# Editing a nanobody against thioredoxin

The target is a thioredoxin from Mycobacteriales: MVEAAAATFDAELQSSVPVLVDLWAPWCGPCRAMAPNLEKLAQQRAGRLKIVKLNVDQAPSSAARFHVQGIPLLVLHRDGREIGRLAGAVPLAQLQNWVDGQLSEVDR

The starting binder is a nanobody (VHH): QVQLVESGGGSVQPGGSLRLSCVVSGYTSDLYEVGWFRQVPGKGLEWVSGIELETGDTYYADSVKGRFTISQDNAKNTVYLQMNSLKPEDTAMYYCAAQDDSGYWSYRPQYWGKGTQVTVSS

Here is the predicted structure of the unmutated complex.
């Protein structure tokens, strides 16, 4: 799992595997509840999925590109292009199913 | 209608202690969390600590963990930040902020106090 700075964010999206961006802030209770789920997903999908954390307070211009109205917001990318979004904290199983479903839809 | 009033700021030497208070008035049943942010002039806001009002669960930024303690006194509608082992780097304007239930989806806390200055210098 990678924490991105504003200067490095675009480079982090350039990856041979899909990139899941977590838009978060430390003051956000649901974001804190999601952190263990994201850590487990990163371990389970190592080498097949890259997770990039973007702190919206530290990189506001990068966060603004997503038109964020609320956090946590998960944005899935493939080949540098957004392919799906998931708003709000969800259980690990739902997170796993959503990510896998999005990647299966794009492969078809 | 929710108002947050901070107090307890001041000047202390390194290693000293201060306790900040945040009195919450205009209470609504929708408040979920009260917390503290700080700002050094010319820098962005930094989250410091938060307390979930219903559960009493507490959270801290890594930079203050072990030195600061957030607590609540529901009888006085007050949230406290006990700041121990203060360092010059802790010098900032400290703001109390609150989030309601819809704040799970908010980009920023909805309610803010006016701030109280904390200065740590010899």
């Amino acid at each position: 799992m990678v924490e991105a700075a504003a200067a490095t964010f675009d480079a982090e999206l350039q990856s041979s595997v899909p990139v899941l961006v977590d838009l978060w802030a430390p003051w956000c209770g649901p974001c804190r509840a999601m952190a263990p789920n994201l850590e487990k997903l990163a371990q389970q999908r190592a080498g097949r999925l890259k997770i990039v954390k973007l702190n919206v307070d530290q990189a506001p211009s990068s966060a603004a590109r997503f038109h964020v109205q609320g956090i946590p917001l998960l944005v899935l990318h493939r080949d540098g292009r957004e392919i799906g979004r998931l708003a709000g904290a969800v259980p690990l199983a739902q997170l796993q199913n959503w990510v896998d479903g999005q990647l299966s839809e794009v492969d078809r | 209608q929710v108002q947050l009033v901070e107090s307890g700021g001041g000047s202390v030497q390194p290693g000293g202690s201060l306790r900040l208070s945040c009195v919450v008035s205009g209470y609504t049943s929708d408040l979920y969390e009260v917390g503290w942010f700080r700002q050094v002039p010319g820098k962005g806001l930094e989250w410091v600590s938060g307390i979930e009002l219903e559960t009493g669960d507490t959270y801290y930024a890594d930079s203050v963990k072990g030195r600061f303690t957030i607590s609540q006194d529901n009888a006085k509608n007050t949230v406290y930040l006990q700041m121990n082992s203060l360092k010059p780097e802790d010098t900032a304007m400290y703001y109390c902020a609150a989030q309601d239930d819809s704040g799970y989806w908010s980009y920023r806390p909805q309610y803010w106090g006016k701030g109280t200055q904390v200065t740590v210098s010899s």

The site on the target centres on Trp27, Cys28, Gly29 and Pro30, where a loop enters a helix that also carries Arg32. Beside them lie the loop from Val68 to Pro72 and the stretch from Ala87 to Ala89.

Initially, the binder's Phe37, Trp47, Gln99 and Pro109 surround target Trp27, while its Glu33 and Glu52 form salt bridges with target Arg32. Residues are numbered sequentially along each chain, without an antibody scheme. All structures and binding effects here are computed rather than measured. Each mutant is built from and compared with the baseline, the best design so far.

## 1. Y59K

For the Y59K variant, predicted affinity declines. Tyr59, in CDR2, rests against target Arg32; with lysine there, the complex cannot be modelled reliably. Repulsion between two positive side chains is a plausible cause. The edit is dropped.

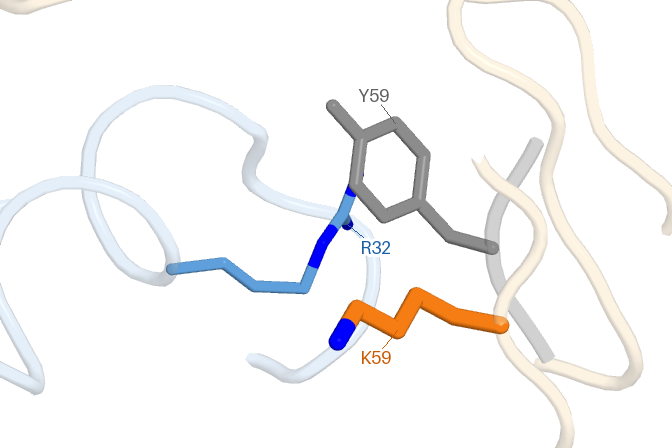
Y59K beside target Arg32, with the old side chain in gray, the new one in orange and the target in blue. Throughout, dashed lines are the polar contacts of just the one model drawn; the text counts only contacts that most of the models share.

## 2. Y59H+G103D+W105Y

This mutant should bind more avidly than the baseline. His59 stays against target Arg32 and adds a hydrogen bond to it. In CDR3, Asp103 makes a backbone-to-backbone hydrogen bond with target Ala89, where glycine had no stable contact. Trp105 only grazed the target, whereas Tyr105 lies against its Trp27, Cys28 and Pro30 and pairs backbones with its Ile71.

Binder Tyr107 loses a hydrogen bond to target Val56, but the gains apparently outweigh this. No single edit can be credited, and all three enter the baseline.

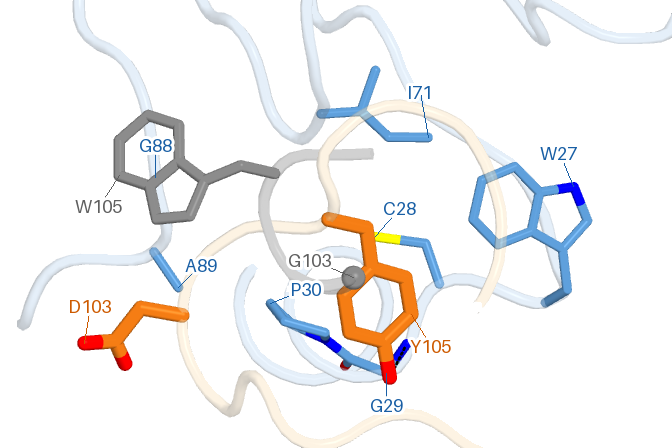
W105Y and G103D with target Trp27 to Pro30, Ile71, Gly88 and Ala89.

## 3. Y104L+Y105W+R108N

If these edits go ahead, the baseline is expected to be by far the better binder. They alter Tyr104, which covers target Gly70, Ile71 and Gly88, reverse the change at 105, and remove Arg108's salt bridge to target Asp57. No dependable pose emerges, so the damage cannot be apportioned. The set is discarded.

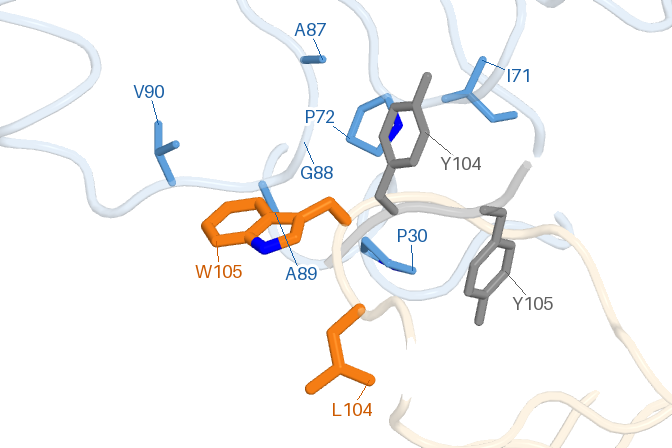
Y105W and Y104L, laid onto the earlier pose, near target Pro30, Ile71 and Gly88.

## 4. Y32V+E33T+H59D

For this variant, computed affinity falls steeply. Binder Tyr32 only brushes target Gly29, but Glu33 and His59 both hold target Arg32. Disturbing that pair may be why the mutant finds no convincing pose, even though aspartate offers a negative charge. The baseline stands.

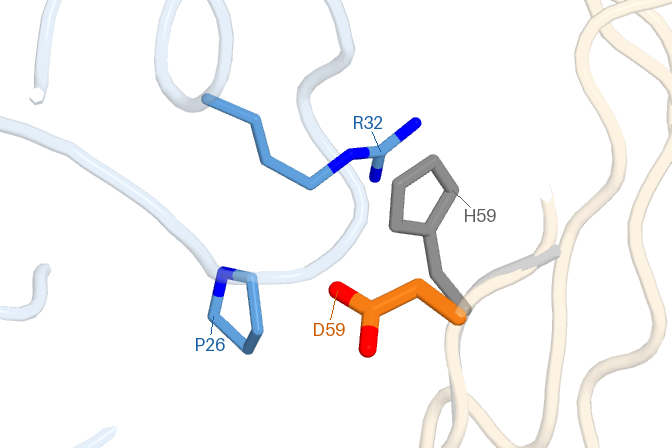
H59D, laid onto the earlier pose, with target Pro26 and Arg32.

## 5. Y107L

The Y107L mutant should bind far more avidly than the baseline. Tyr107 merely skims the surface, while leucine settles among target Trp27, Val68, Gln69 and Ile71 and forms a backbone hydrogen bond with Gln69. Binder Tyr105 also reaches target Gly29, although binder Phe37 leaves Trp27.

A branched aliphatic side chain seems to fit this largely hydrophobic patch better than a long, flat ring. Leu107 is carried forward.

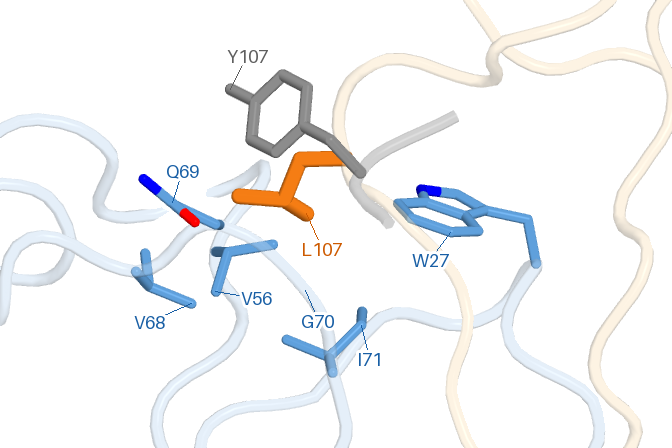
Y107L among target Trp27, Val56 and Val68 to Ile71.

## 6. Y104P

With Y104P in place, the baseline is predicted to be much the stronger binder. Tyr104 spans target Gly70, Ile71, Ala87 and Gly88 and hydrogen-bonds to the Gly70 backbone; proline scarcely reaches Ile71.

The pose shifts, parting Asp103 from target Ala89 and Tyr105 from target Trp27 and Cys28. Proline's constrained backbone probably distorts the loop, and the edit is rejected.

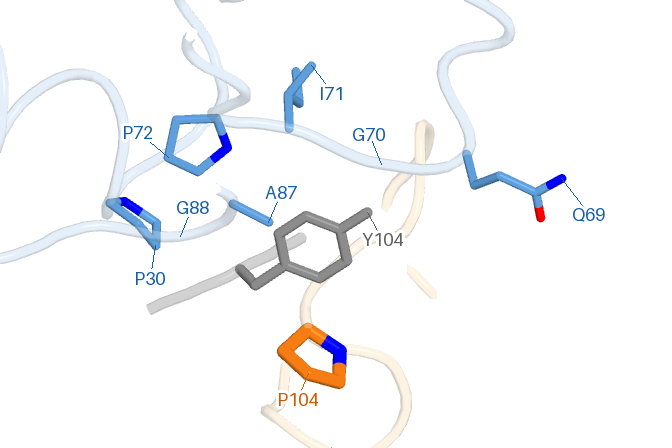
Y104P with target Gly70, Ile71, Ala87 and Gly88.

## 7. L107E

For the L107E variant, modelled affinity drops sharply. Glutamate gives up leucine's packing and backbone bond, only grazing target Trp27 and Gln69. Burying a charge in this patch is likely too costly, and gains elsewhere, including Arg108's salt bridge to target Asp57, do not compensate. Leucine stays.

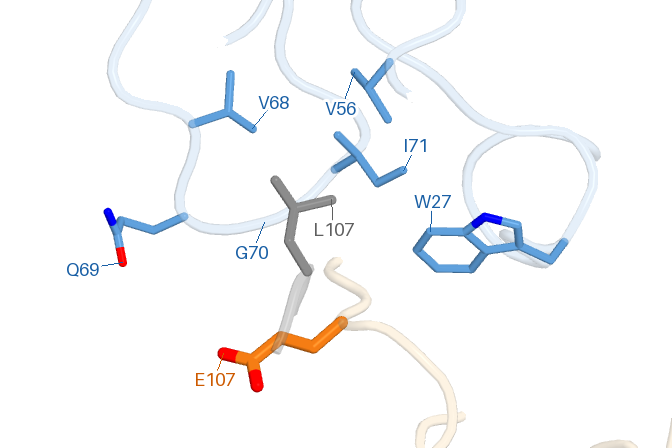
L107E with target Trp27, Val56 and Val68 to Ile71.

## 8. L107F

The L107F mutant should bind far less avidly than the baseline. Phenylalanine contacts target Val56 and Val68 but loses Trp27, Gln69 and Ile71. Hydrophobicity alone appears insufficient: like tyrosine, this ring seems to be a poor match in shape. The baseline keeps leucine.

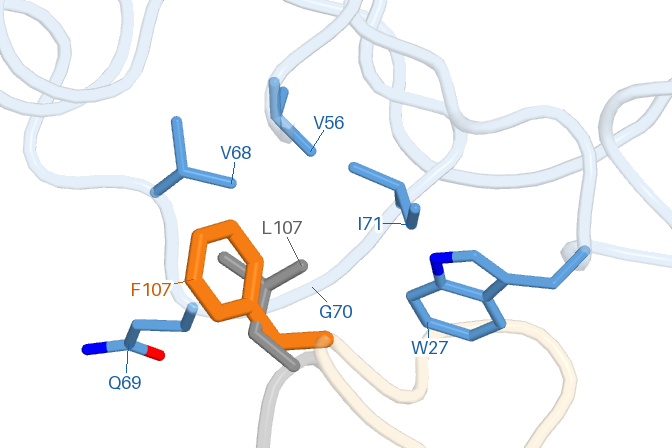
L107F beside target Trp27, Val56 and Val68 to Ile71.

## 9. Y104F

If Y104F goes ahead, the baseline is expected to remain the better binder. Phenylalanine retains target Gly70 and Ala87, but loses the hydrogen bond and the packing against Ile71 and Gly88. Binder Leu107 also loses its backbone bond to target Gln69. The cost may come from looser seating of the loop as much as from the missing hydroxyl itself. The edit is set aside.

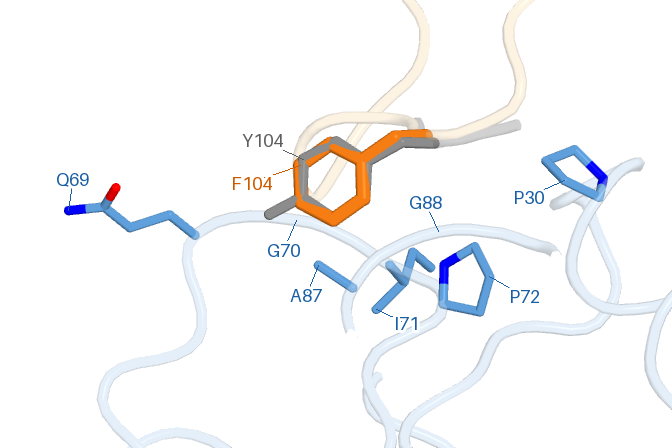
Y104F near target Gly70, Ile71, Ala87 and Gly88.

## 10. Y105K

For the Y105K variant, predicted affinity declines. Lysine preserves the backbone bond to target Ile71 and still touches Trp27 and Pro30, but leaves Cys28 and Gly29. Binder Leu107 loses part of its grip too. A slender chain probably covers this surface less well than tyrosine's ring, which is retained.

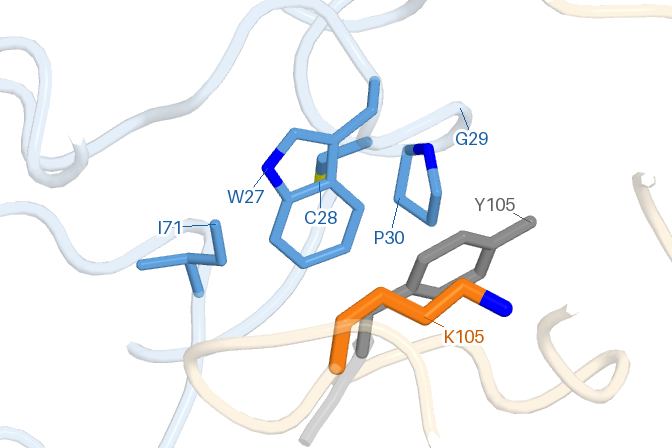
Y105K against target Trp27 to Pro30 and Ile71.

## 11. D100E

The D100E mutant should bind more tightly than the baseline. Neither side chain makes a lasting target contact. Elsewhere, binder Phe37 and Pro109 regain target Trp27, while Leu107 gains target Gly70 but loses Trp27 and its bond to Gln69. The effect may be indirect, as the contacts do not clearly explain it. Glu100 joins the baseline.

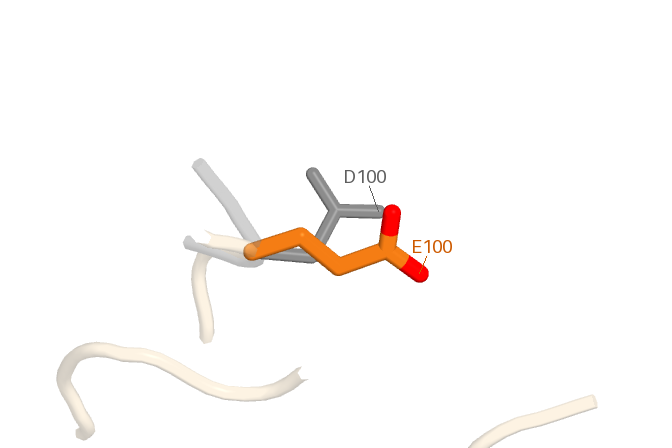
D100E, with the old binder laid onto the new pose and no target residue close enough to draw.

## 12. D57N

If D57N is made, the baseline should be roughly matched as a binder. Binder position 57, in CDR2, does not steadily engage the target as either aspartate or asparagine, so its charge seems to matter little. Aspartate stays.

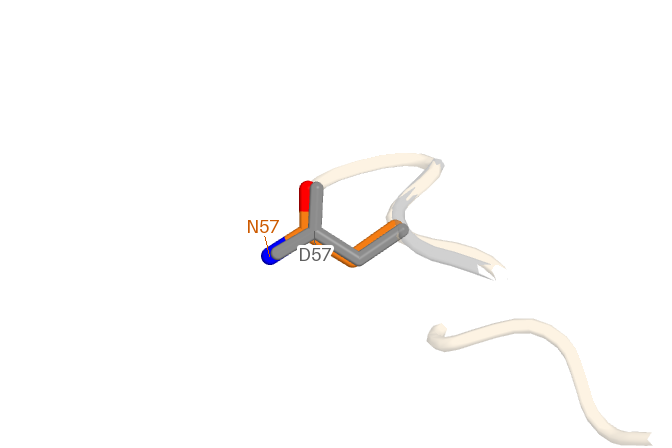
D57N, with no target residue near enough to show.

## 13. Q99N+Y104L+S106E

For this variant, computed affinity improves. Asn99 lightly touches target Trp27, where glutamine had no stable contact, and Glu106 skims the same residues as serine. Leu104 lacks tyrosine's hydrogen bond yet keeps all four target packing partners: Gly70, Ile71, Ala87 and Gly88. Binder Glu33 gains a hydrogen bond to the backbone of target Gly29, while Leu107 leaves target Gln69.

The gain cannot be assigned to one edit, but Leu104 is evidently tolerated here, despite its presence in mutant 3. All three edits are adopted.

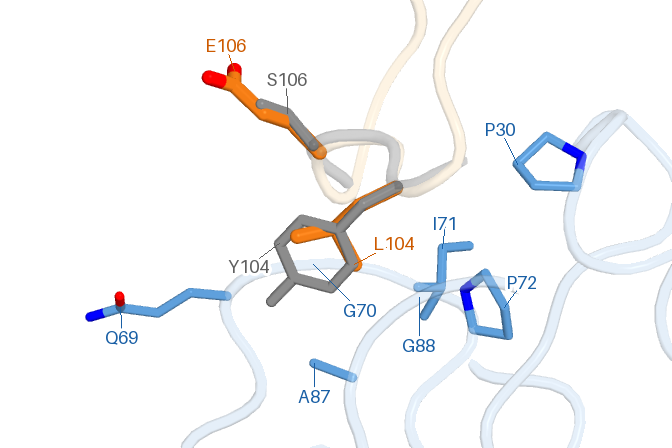
Y104L and S106E with target Pro30, Gln69 to Pro72, Ala87 and Gly88.

## 14. P109S

The P109S mutant should bind much more weakly than the baseline. Pro109 lies against target Trp27, and with serine the binder cannot be placed with confidence. Proline may supply both a nonpolar face for the indole and stiffness for CDR3. It is kept.

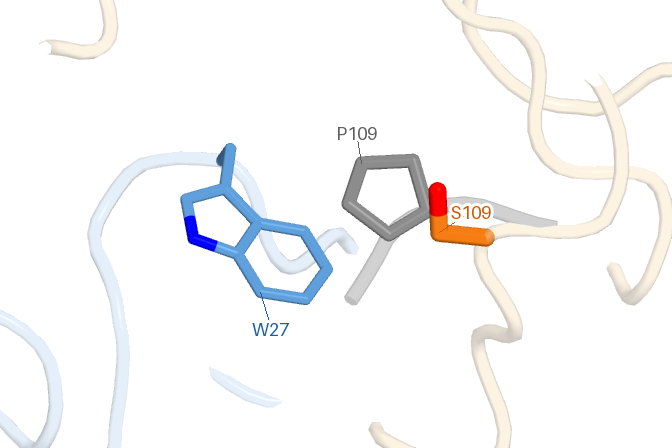
P109S, laid onto the earlier pose, beside target Trp27.

## 15. Y105N

If Y105N goes ahead, the baseline is predicted to bind far better. Asparagine keeps the backbone bond to target Ile71 and touches Trp27, Cys28 and Pro30, but target Gly29 loses both this residue and the bond from binder Glu33. These modest changes only partly explain so large a drop; lost aromatic surface may contribute. Tyr105 remains.

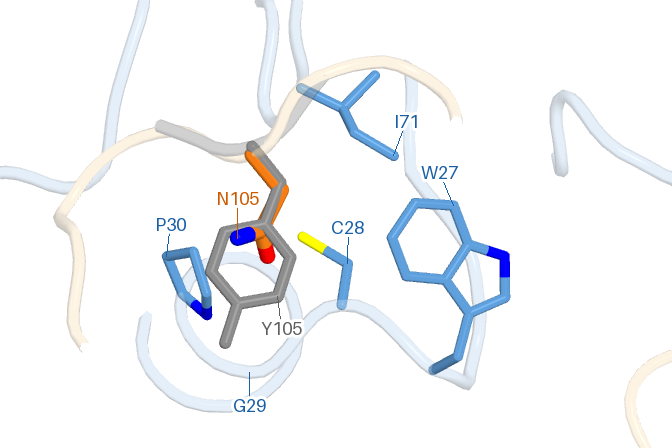
Y105N with target Trp27 to Pro30 and Ile71.

## 16. L107F

For L107F on the updated baseline, predicted affinity again falls steeply. Leucine now sits against target Val68 and Ile71, while phenylalanine yields no trustworthy pose. The intervening edits apparently have not made room for a ring, so leucine stays.

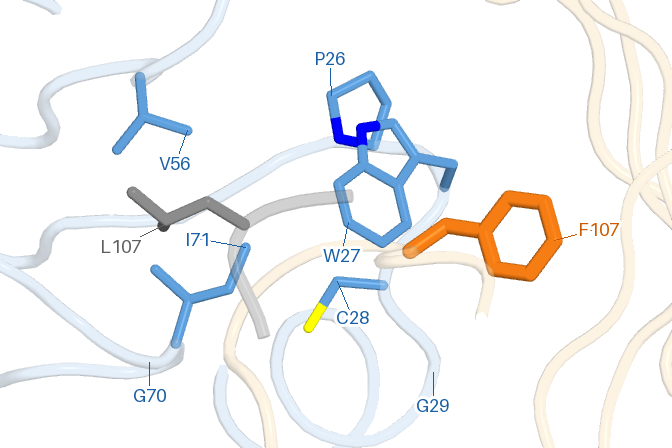
L107F, laid onto the earlier pose, near target Trp27, Val56, Gly70 and Ile71.

## 17. L104V

The L104V mutant should bind about as well as the baseline. The shorter valine holds target Gly70 and Ile71 but no longer reaches Ala87 and Gly88, suggesting that the first pair matters more. With no clear gain, Leu104 is retained.

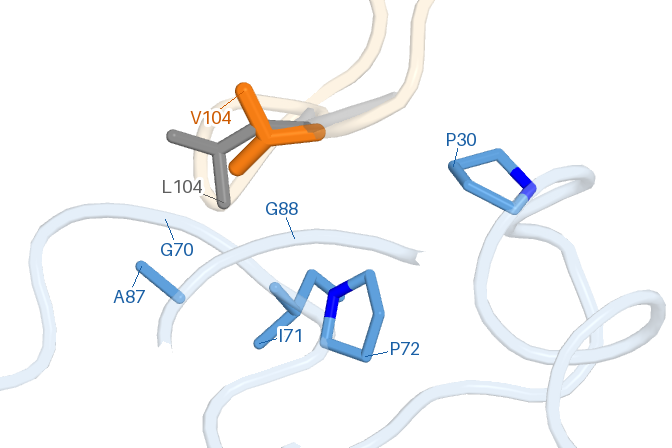
L104V with target Gly70, Ile71, Ala87 and Gly88.

## What this target wants from a binder

The best design is mutant 13, which carries Y59H+Q99N+D100E+G103D+Y104L+W105Y+S106E+Y107L. Its interface is modelled with confidence, and it is predicted to bind far better than the starting nanobody.

Final sequence: QVQLVESGGGSVQPGGSLRLSCVVSGYTSDLYEVGWFRQVPGKGLEWVSGIELETGDTHYADSVKGRFTISQDNAKNTVYLQMNSLKPEDTAMYYCAANEDSDLYELRPQYWGKGTQVTVSS

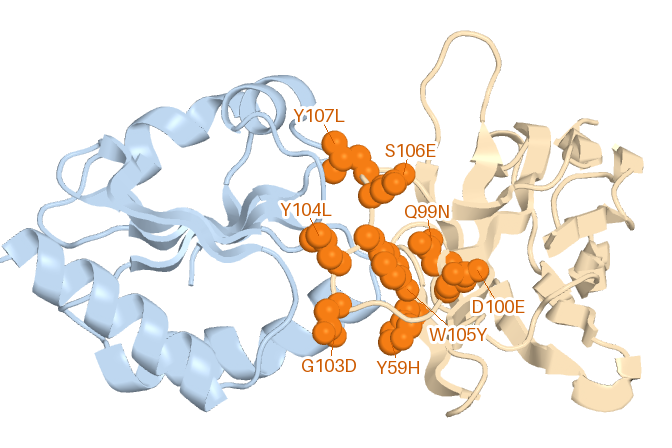
The final complex, with the target in pale blue, the binder in pale orange and side chains that differ from the start as orange spheres.

The predictions favor a CDR3 that fits closely between target Trp27 and the loop around Ile71. Leucine at binder position 107 gives the clearest single gain. Tyrosine at 105 covers target Trp27 to Pro30, and position 104 suits a side chain that packs on target Gly70 and Ile71, as leucine, valine and tyrosine do. Backbone hydrogen bonds from binder positions 103 and 105 fasten the loop to target Ala89 and Ile71.

Around this core, the favored design keeps Phe37, Trp47 and Pro109 against target Trp27, and meets target Arg32 with the acidic Glu33 and Glu52 and the hydrogen-bonding His59.

In the binder, the predictions argue against lysine at 59, proline or phenylalanine at 104, lysine or asparagine at 105, an aromatic ring or negative charge at 107, and serine at 109.